# Mutating a nanobody against a DUF192 protein

The target was a DUF192 domain-containing protein from Cyanophyceae.

Target sequence: MADPRGQQLAVTAVTTLGGEEIFLEVAATPQQQALGLMYRDALPDDRGMLFPLGRPRPVSFWMKNVPVALDMVFIYNGTVQGIAADVPPCTADPCPTYGPGDQLIDQVIELRAGRAAELGLSEGDEVVIAPL

Starting nanobody, numbered sequentially along the chain: QVQLQESGGGLVQSGGSLRLSCAASRNILSIYEIGWYRQAPGNQRELVASITNSGIKQYVDSVKGRFTISRDIAENTVYLQMNSLNPEDTAVYYCKGIYGPGVLFDVYWGKGTQVTVSS

The two are predicted to dock like this:
Amino acid sequence: MADPRGQQLAVTAVTTLGGEEIFLEVAATPQQQALGLMYRDALPDDRGMLFPLGRPRPVSFWMKNVPVALDMVFIYNGTVQGIAADVPPCTADPCPTYGPGDQLIDQVIELRAGRAAELGLSEGDEVVIAPL
Amino acid sequence: QVQLQESGGGLVQSGGSLRLSCAASRNILSIYEIGWYRQAPGNQRELVASITNSGIKQYVDSVKGRFTISRDIAENTVYLQMNSLNPEDTAVYYCKGIYGPGVLFDVYWGKGTQVTVSS
């Protein structure tokens, strides 16, 4: 049974990664970005969550209250800057944070753990995100 | 938004001590983690020590026993006490803060303060 504390967001974007279409729930507001995938079960293989950041800036993510492992794909200007793969849940303080250091990031895609490797994603890959 | 301002750098002889200060523009308990990083010429910026808003401290092995991170909540300031300095500690020292209300953190850096240890 789905945890009612988790959010279900509108699927309003799509991208093709490794030749496969990935449909994206878009965390568009600050509140949606704060909650992210907290309390959510594993995403289907054809789904992800997109965090559009607006102004490019350095960011990090943590896994507190996220019950399943995730892949994090950090993007700037349509190019993958880094991938944090198989990032485990955090159940006790202090929670580690994950990000590509001081690099500017304008979008992040979160996927089911292992999915980035299955899709063959690497730093330097182009990513085009289109509205639905 | 968080602004971080470092101070306390300078020239010191080997074996000496310095205390670095990182003043934050907001209550340091609202910033999840504040840390000290350093960068020597030609090298990547590396962690030295950090402290979470709950008070949990971390140190890189090369400074354990010589450096102490601490804070003064009333002054919104994080300190790095550096003892038994050697020339390998020469670097620009940066304060980093990570701040945000949930799973996503903005990352803030200060402008840095130079520490030079003469032999």
């Amino acid at each position: 049974m789905a945890d009612p504390r988790g959010q279900q967001l509108a699927v309003t974007a799509v991208t093709t990664l490794g030749g496969e279409e990935i449909f994206l729930e878009v965390a568009a507001t600050p509140q949606q970005q704060a909650l992210g995938l907290m309390y959510r079960d594993a995403l289907p293989d054809d789904r992800g969550m997109l965090f559009p950041l607006g102004r490019p800036r350095p960011v990090s993510f943590w896994m507190k209250n996220v019950p399943v492992a995730l892949d994090m794909v950090f993007i700037y200007n349509g190019t993958v800057q880094g991938i944090a793969a198989d990032v485990p849940p955090c159940t006790a303080d202090p929670c580690p944070t994950y990000g590509p250091g001081d690099q500017l990031i304008d979008q992040v895609i979160e996927l089911r753990a292992g999915r980035a490797a299955e899709l063959g994603l690497s730093e330097g890959d182009e990513v085009v995100i289109a509205p639905l | 938004q968080v602004q971080l301002q470092e101070s306390g750098g300078g020239l010191v002889q080997s074996g000496g001590s310095l205390r670095l200060s990182c003043a934050a523009s907001r209550n340091i308990l609202s910033i999840y983690e504040i840390g000290w990083y350093r960068q020597a010429p030609g090298n990547q910026r590396e962690l030295v020590a950090s402290i979470t808003n709950s008070g949990i401290k971390q140190y890189v092995d090369s400074v354990k026993g010589r450096f102490t991170i601490s804070r003064d909540i009333a002054e919104n300031t994080v300190y790095l006490q550096m003892n038994s300095l050697n020339p390998e500690d020469t670097a620009v020292y940066y304060c980093k803060g990570i701040y945000g209300p949930g799973v996503l953190f903005d990352v803030y850096w200060g402008k840095g303060t130079q520490v030079t240890v003469s032999s």

All structures here were modeled, and every effect on binding is a prediction drawn from them, not a measurement.

## CDR3 beside target W62

Round 1 made the binder mutation G102Y, replacing a CDR3 glycine whose backbone hydrogen-bonded to target W62. Predicted binding was greatly reduced relative to the starting design, which remained the reference (the best design so far). The variant could not be placed on the target with confidence. Glycine fits tight spaces and allows unusual backbone angles, and the loop may have relied on either property.

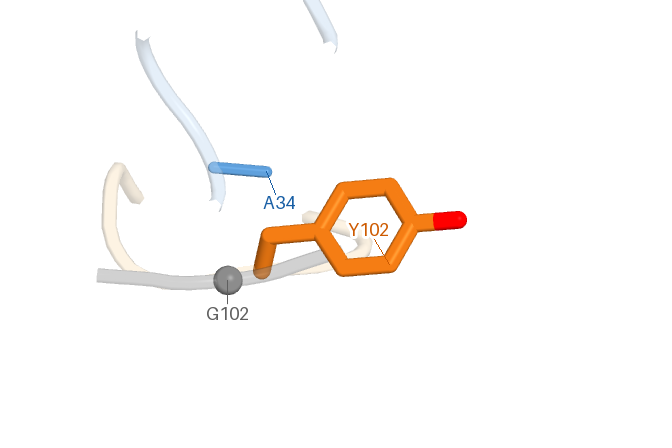
Binder mutation G102Y near target A34, with the old side chain in gray, the new one in orange and target residues in blue. The close-ups each come from a single predicted structure, whose polar contacts are dashed; the description keeps to bonds found in a majority of the models.

Round 2 tried V103L. The binder's valine made backbone hydrogen bonds with target A34 and W62 and nestled against L35, M38, F61 and W62. The mutation reduced predicted binding and was dropped. Leucine kept the backbone bonds and reached target G36 and V66, but lost F61. The shorter, beta-branched valine probably fitted this hydrophobic site more closely.

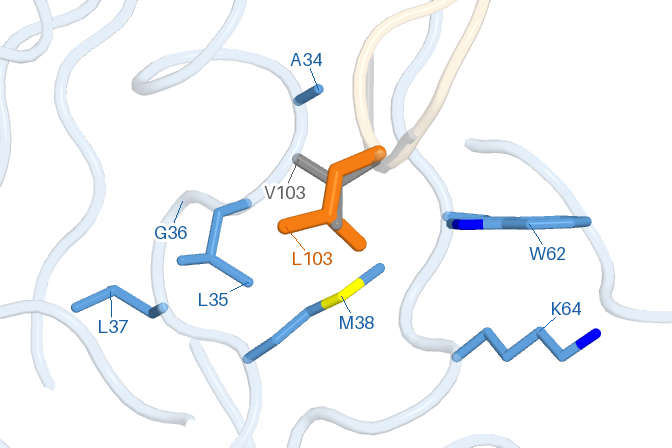
Binder mutation V103L among target A34, L35, G36, M38 and W62.

## CDR2 and the target loop from D93 to T97

Round 3 combined S54R and I56H in CDR2. Binder S54 had no stable contact with the target, while I56 lay against target D93 and P94. Predicted binding improved, and this variant became the reference. The new arginine formed a salt bridge with target D93, and the histidine rested on P94. A positive charge and a polar ring plausibly suited the acidic loop, though neither mutation was tested alone.

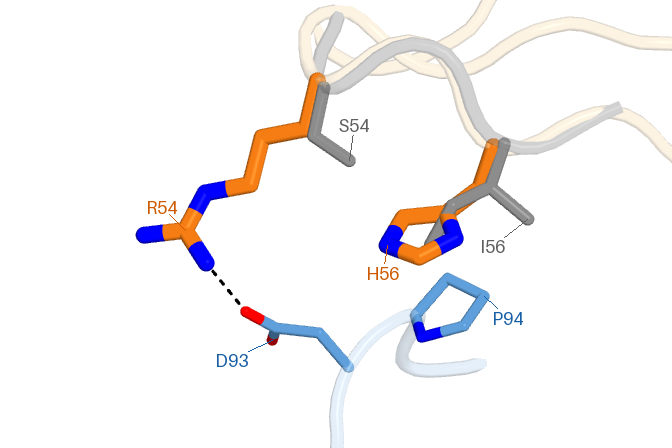
Binder mutations S54R and I56H with target D93 and P94.

In round 4, I98V shortened a CDR3 side chain that leaned on target T97. This improved predicted binding, so it was carried forward. The valine only grazed T97, and no new contact explained the gain. Isoleucine may have been an awkward fit beside the partly polar threonine.

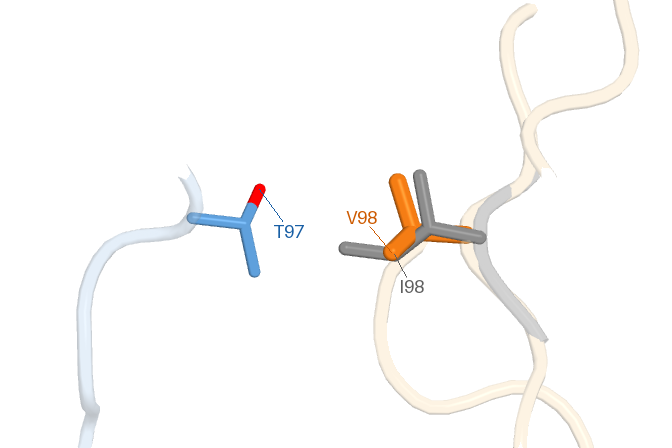
Binder mutation I98V beside target T97.

Round 5 made V98Q and P101D. Binder V98 had only marginal contact with target T97, as did binder P101 with target A34. With the pair, predicted binding was improved, and both joined S54R and I56H in the reference. The glutamine lay against target T97 and hydrogen-bonded to it and to S60. The aspartate still only brushed target A34, and binder F105 lost contact with target F61. Glutamine's amide pairing with the target's hydroxyl-bearing residues was the likeliest explanation, but a contribution from P101D could not be excluded.

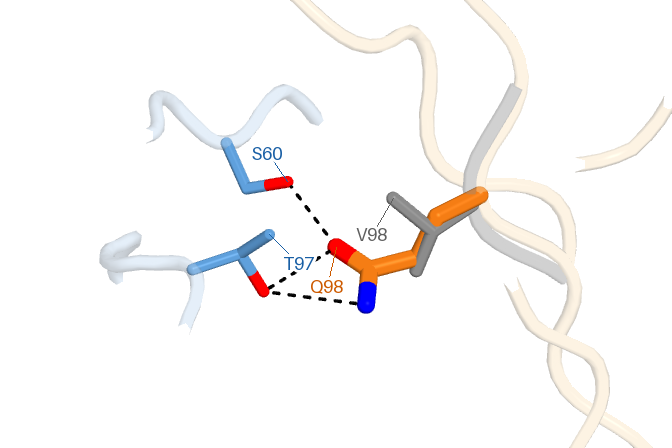
Binder mutation V98Q with target S60 and T97.

## CDR3 at the patch around target L53 and F61

Round 6 paired G102Y with L104F. Binder G102 bonded to target W62 through its backbone, and binder L104 sat among target Q33, L53, V59 and F61. Predicted binding was sharply reduced, and the reference stood. The phenylalanine kept leucine's partners, while the tyrosine kept the backbone bond and touched target A34. Between them, however, binder V103 lost its backbone bond to target A34 and its packing against W62, despite gaining other contacts. The added bulk may have shifted the loop, consistent with the result for G102Y alone.

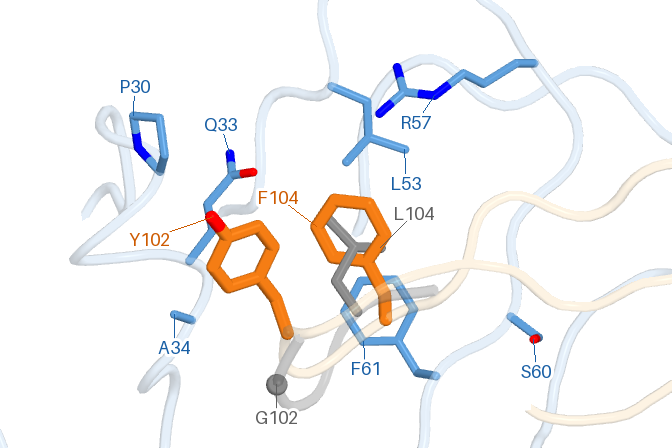
Binder mutations G102Y and L104F with target Q33, A34, L53 and F61.

Round 7 tested L104T and D106N. The binder's leucine covered target Q33, L53, V59 and F61, and its aspartate formed a salt bridge with target R57. A large reduction in predicted binding followed, and neither mutation was kept. No reliable binding arrangement emerged. Threonine offers less hydrophobic surface and asparagine has no charge, so either loss could have mattered.

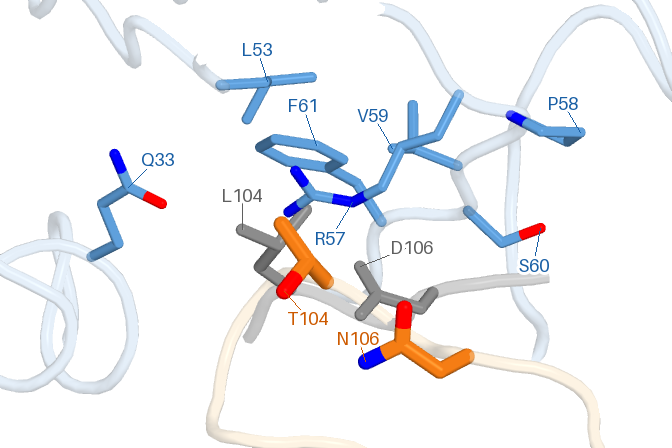
Binder mutations L104T and D106N with target L53, R57, V59 and F61.

G102S and L104N came in round 8, changing the binder glycine bonded to target W62 and the leucine on the same largely hydrophobic patch. They greatly reduced predicted binding and were discarded. The variant's position on the target was too uncertain to read contacts from. A polar amide would be expected to suit that patch poorly, and even serine might have constrained the loop, but the effects were not separated.

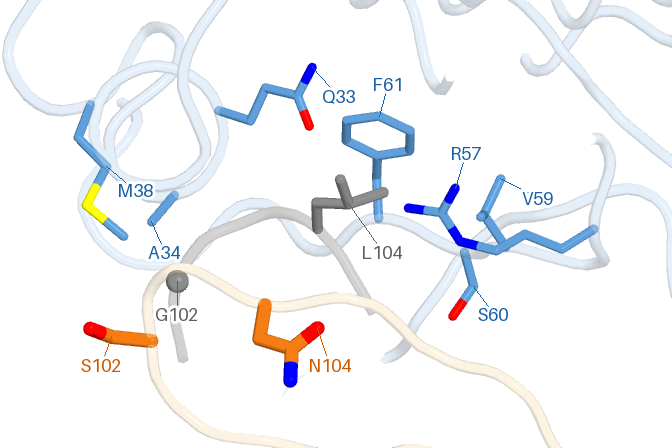
Binder mutations G102S and L104N, laid onto the earlier design's pose, with target Q33, A34, V59 and F61.

## CDR2 at target D93 and CDR3 along the S60 strand

Round 9 introduced H56R. In the current reference, binder H56 hydrogen-bonded to target D93 as well as resting on P94. Predicted binding was reduced, so histidine stayed. Arginine formed a salt bridge with target D93 and bonded to its backbone, but gave up P94. The added charge pairing apparently did not make up for a compact ring seated on the proline.

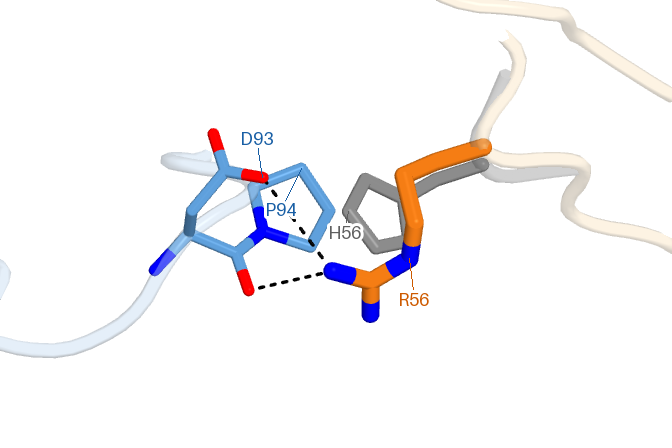
Binder mutation H56R with target D93 and P94.

Round 10 added a hydroxyl through F105Y. Binder F105 paired its backbone with target S60, and it contacted S60, W62 and T97. The change strongly reduced predicted binding and was not retained. Tyrosine preserved the backbone pairing and the contact with target W62, but no longer packed against S60 or T97. Accommodating the hydroxyl probably displaced the ring from a close fit.

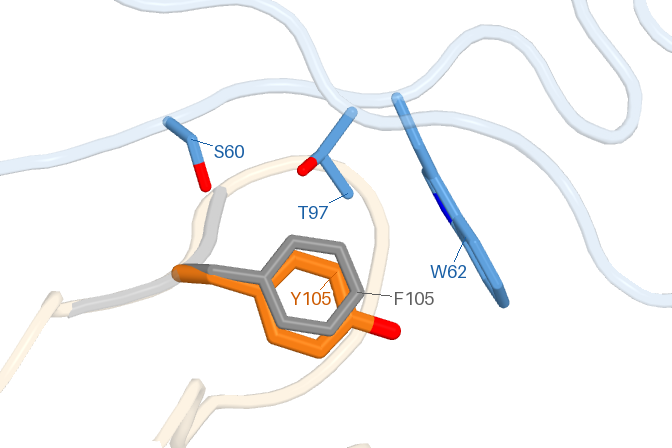
Binder mutation F105Y with target S60, W62 and T97.

Round 11 made F105M and V107S. Binder F105 spanned target S60, W62 and T97, while binder V107 lay on target P58 and V59, with a backbone bond to P58. Predicted binding was much reduced, leaving the reference in place. Methionine kept the backbone bond to target S60 but packed only against W62. Serine retained valine's contacts and added a hydrogen bond to target S60. The lost packing resembled round 10 and pointed toward binder position 105, although V107S may also have carried a cost.

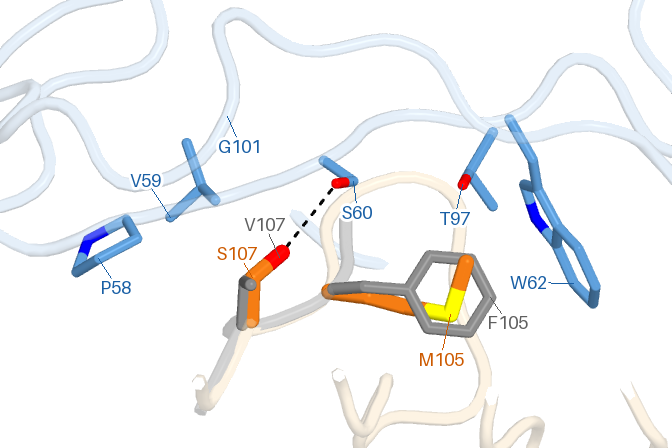
Binder mutations F105M and V107S with target P58, V59, S60, W62 and T97.

In round 12, H56I restored the starting residue and Y99E altered CDR3. Binder H56 engaged target D93 and P94, whereas binder Y99 had no lasting target contact. Together the mutations reduced predicted binding and were set aside. Isoleucine still touched target P94 but could not make histidine's hydrogen bond to D93, a plausible cause. The glutamate found no consistent partner on the target, though an effect through charge or loop shape remained possible.

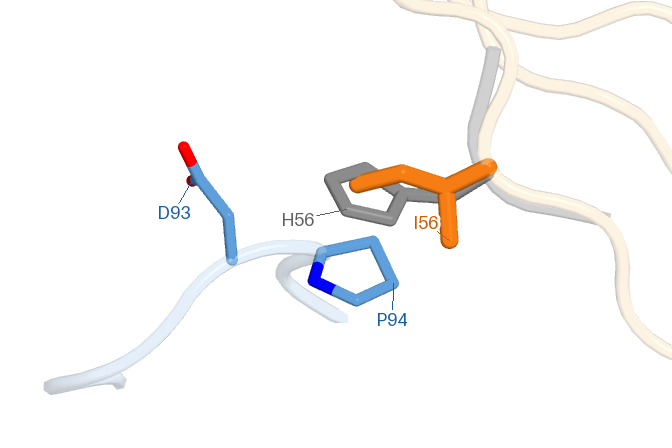
Binder mutation H56I beside target D93 and P94.

## The CDR loops around target W62 and P94

Round 13 combined Y32I in CDR1 with V103H. Binder Y32 lay against target W62 and T97 and hydrogen-bonded to the backbone of C95. Binder V103 contacted target M38, F61 and W62. Predicted binding was heavily reduced, and the pair was dropped. Isoleucine kept only target W62. Histidine held the backbone bonds and found new target partners, including G36, F51 and a hydrogen bond to E110, but stopped packing against M38 and W62. Both the loss of tyrosine's reach and a polar ring in a hydrophobic site may have contributed.

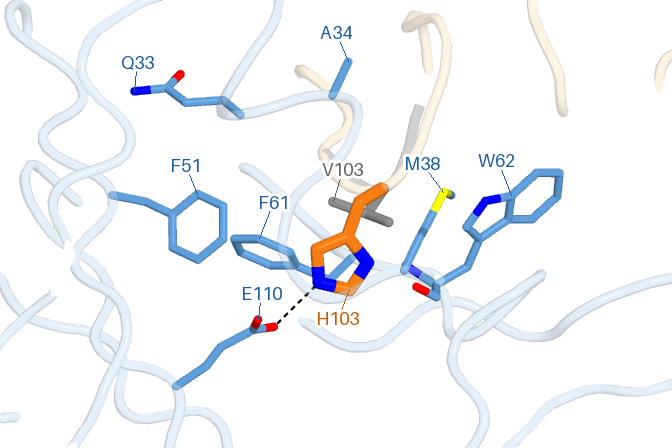
Binder mutation V103H with target M38, F51, F61, W62 and E110.

Round 14 paired Y32I with R54H. Binder Y32 touched target W62, C95 and T97, while binder R54, despite its salt bridge in round 3, only skimmed target D93 in this reference. The result was reduced predicted binding, and the reference was kept. Isoleucine again reached only target W62, and histidine made no stable target contact. Losing the tyrosine's contacts seemed the likelier cause. The milder reduction than in round 13 also suggested that V103H had imposed a cost of its own.

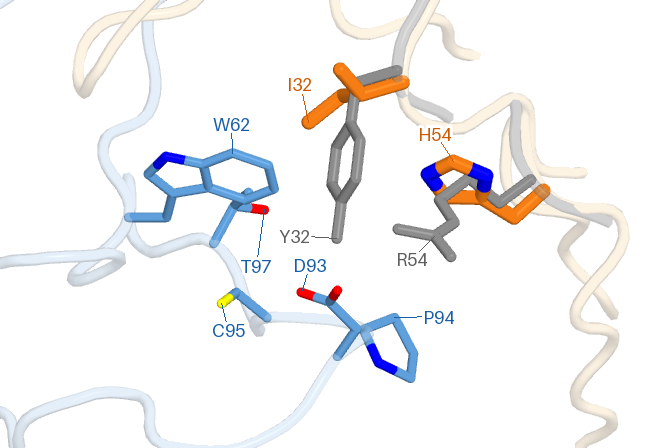
Binder mutations Y32I and R54H with target W62, D93, C95 and T97.

Round 15 introduced T52D and G102D. Binder T52 lightly touched target P94, and binder G102 made its backbone bond to target W62. Predicted binding was reduced by a wide margin, so neither was adopted. The complex could not be modeled with confidence. An aspartate at binder position 52 might have been repelled by target D93, and replacing the glycine may again have disturbed CDR3.

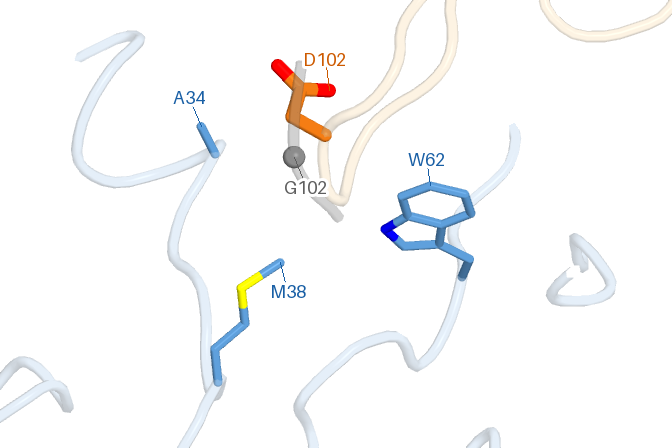
Binder mutation G102D with target A34, M38 and W62.

## CDR3 along target R57 to W62

Round 16 tried L104M and F105L. Binder L104 contacted target Q33, L53, V59 and F61, and binder F105 contacted target S60, W62 and T97. These mutations greatly reduced predicted binding and were not carried forward. Methionine kept all its predecessor's partners, while the new leucine lost only the packing against target S60. Such small contact changes did not fully explain the size of the effect. Shape may have mattered, since leucine lacks a flat aromatic face and methionine is flexible.

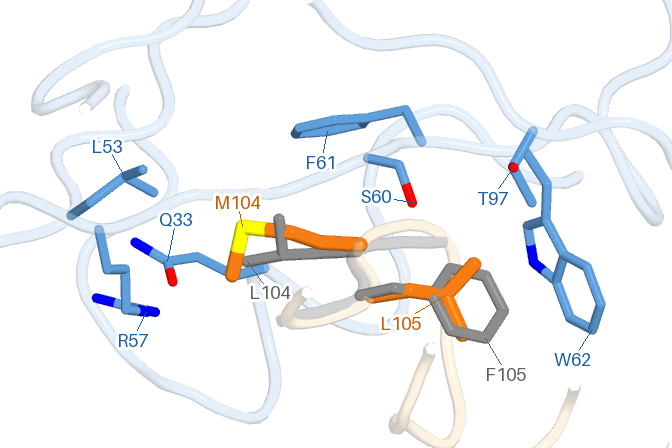
Binder mutations L104M and F105L with target L53, S60, F61, W62 and T97.

Round 17 made Y32M and F105V, replacing binder rings that both touched target W62 and T97. Predicted binding was severely reduced, and the reference held. Methionine reached only target W62, and valine only target S60. Elsewhere, binder H56 came off target P94, and binder Q98 lost its hydrogen bond to target S60. The rings may therefore have helped to position the surrounding interface.

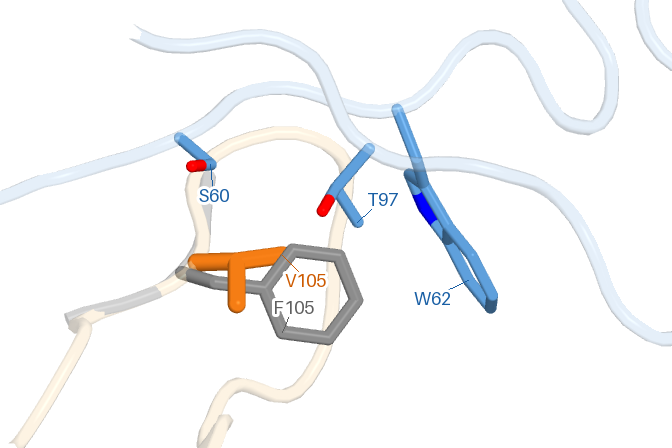
Binder mutation F105V with target S60, W62 and T97.

Round 18 tested D106L, at the binder aspartate that lay against target R57 and formed a salt bridge with it. The mutation greatly reduced predicted binding and was discarded. Leucine still touched the arginine but could not pair with its charge. Since this was the only mutation, it suggested that the salt bridge mattered more than the packing, which also fitted round 7.

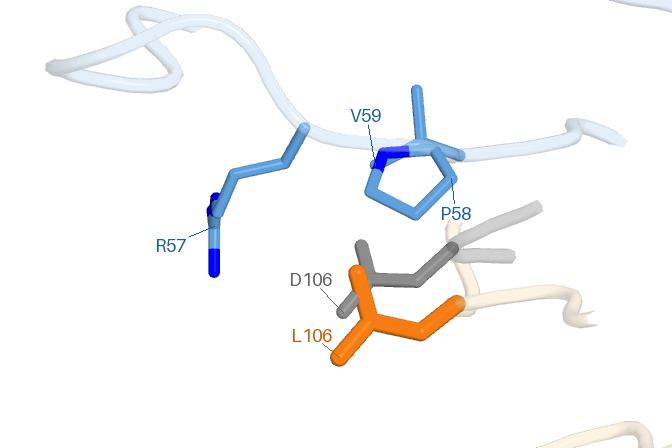
Binder mutation D106L with target R57, P58 and V59.

## The whole interface

The best design was the reference from round 5, carrying S54R, I56H, I98Q and P101D relative to the start. Its predicted binding was greatly improved over the starting nanobody, and its interface was modeled with confidence.

Final sequence: QVQLQESGGGLVQSGGSLRLSCAASRNILSIYEIGWYRQAPGNQRELVASITNRGHKQYVDSVKGRFTISRDIAENTVYLQMNSLNPEDTAVYYCKGQYGDGVLFDVYWGKGTQVTVSS

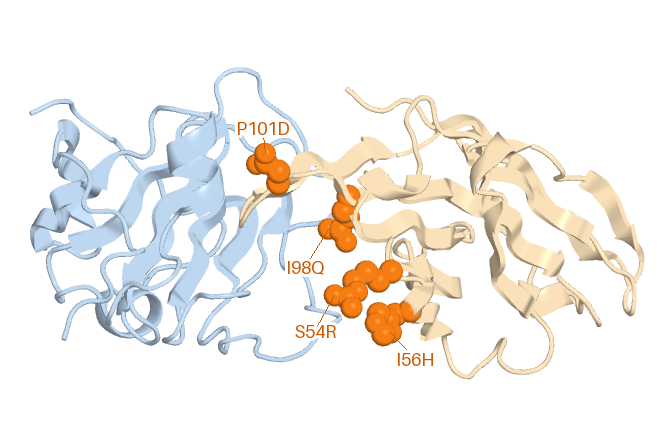
The final complex, with the target in pale blue, the binder in pale orange and the side chains that differ from the start as orange spheres.

The predictions favored a CDR3 that pairs its backbone with target P58, S60 and W62 and presents closely fitting side chains. On the binder, that meant glycine at 102, a compact valine at 103, leucine at 104 for the hydrophobic patch, phenylalanine at 105 across target S60, W62 and T97, and an acidic residue at 106 opposite target R57. Binder V107 continued the backbone pairing. The evidence for positions 104 and 107 came only from combined mutations.

Around this core, the favored binder had Y32 reaching from target W62 to the C95 backbone, Q98 hydrogen-bonding to target S60 and T97, and H56 engaging target D93 and P94 together. Binder R54 and D101 arrived in favorable pairs, but their own contributions were unresolved. Framework residues R45 and W109 contacted target D102 and were never varied.

The predictions argued against replacing binder G102 or F105, putting larger or polar side chains at 103 and 104, removing the charge at 106, or losing the tyrosine at 32. Gains came from the margins of the interface, ending in more polar side chains facing the target's D93 to T97 loop, with the CDR3 core left intact.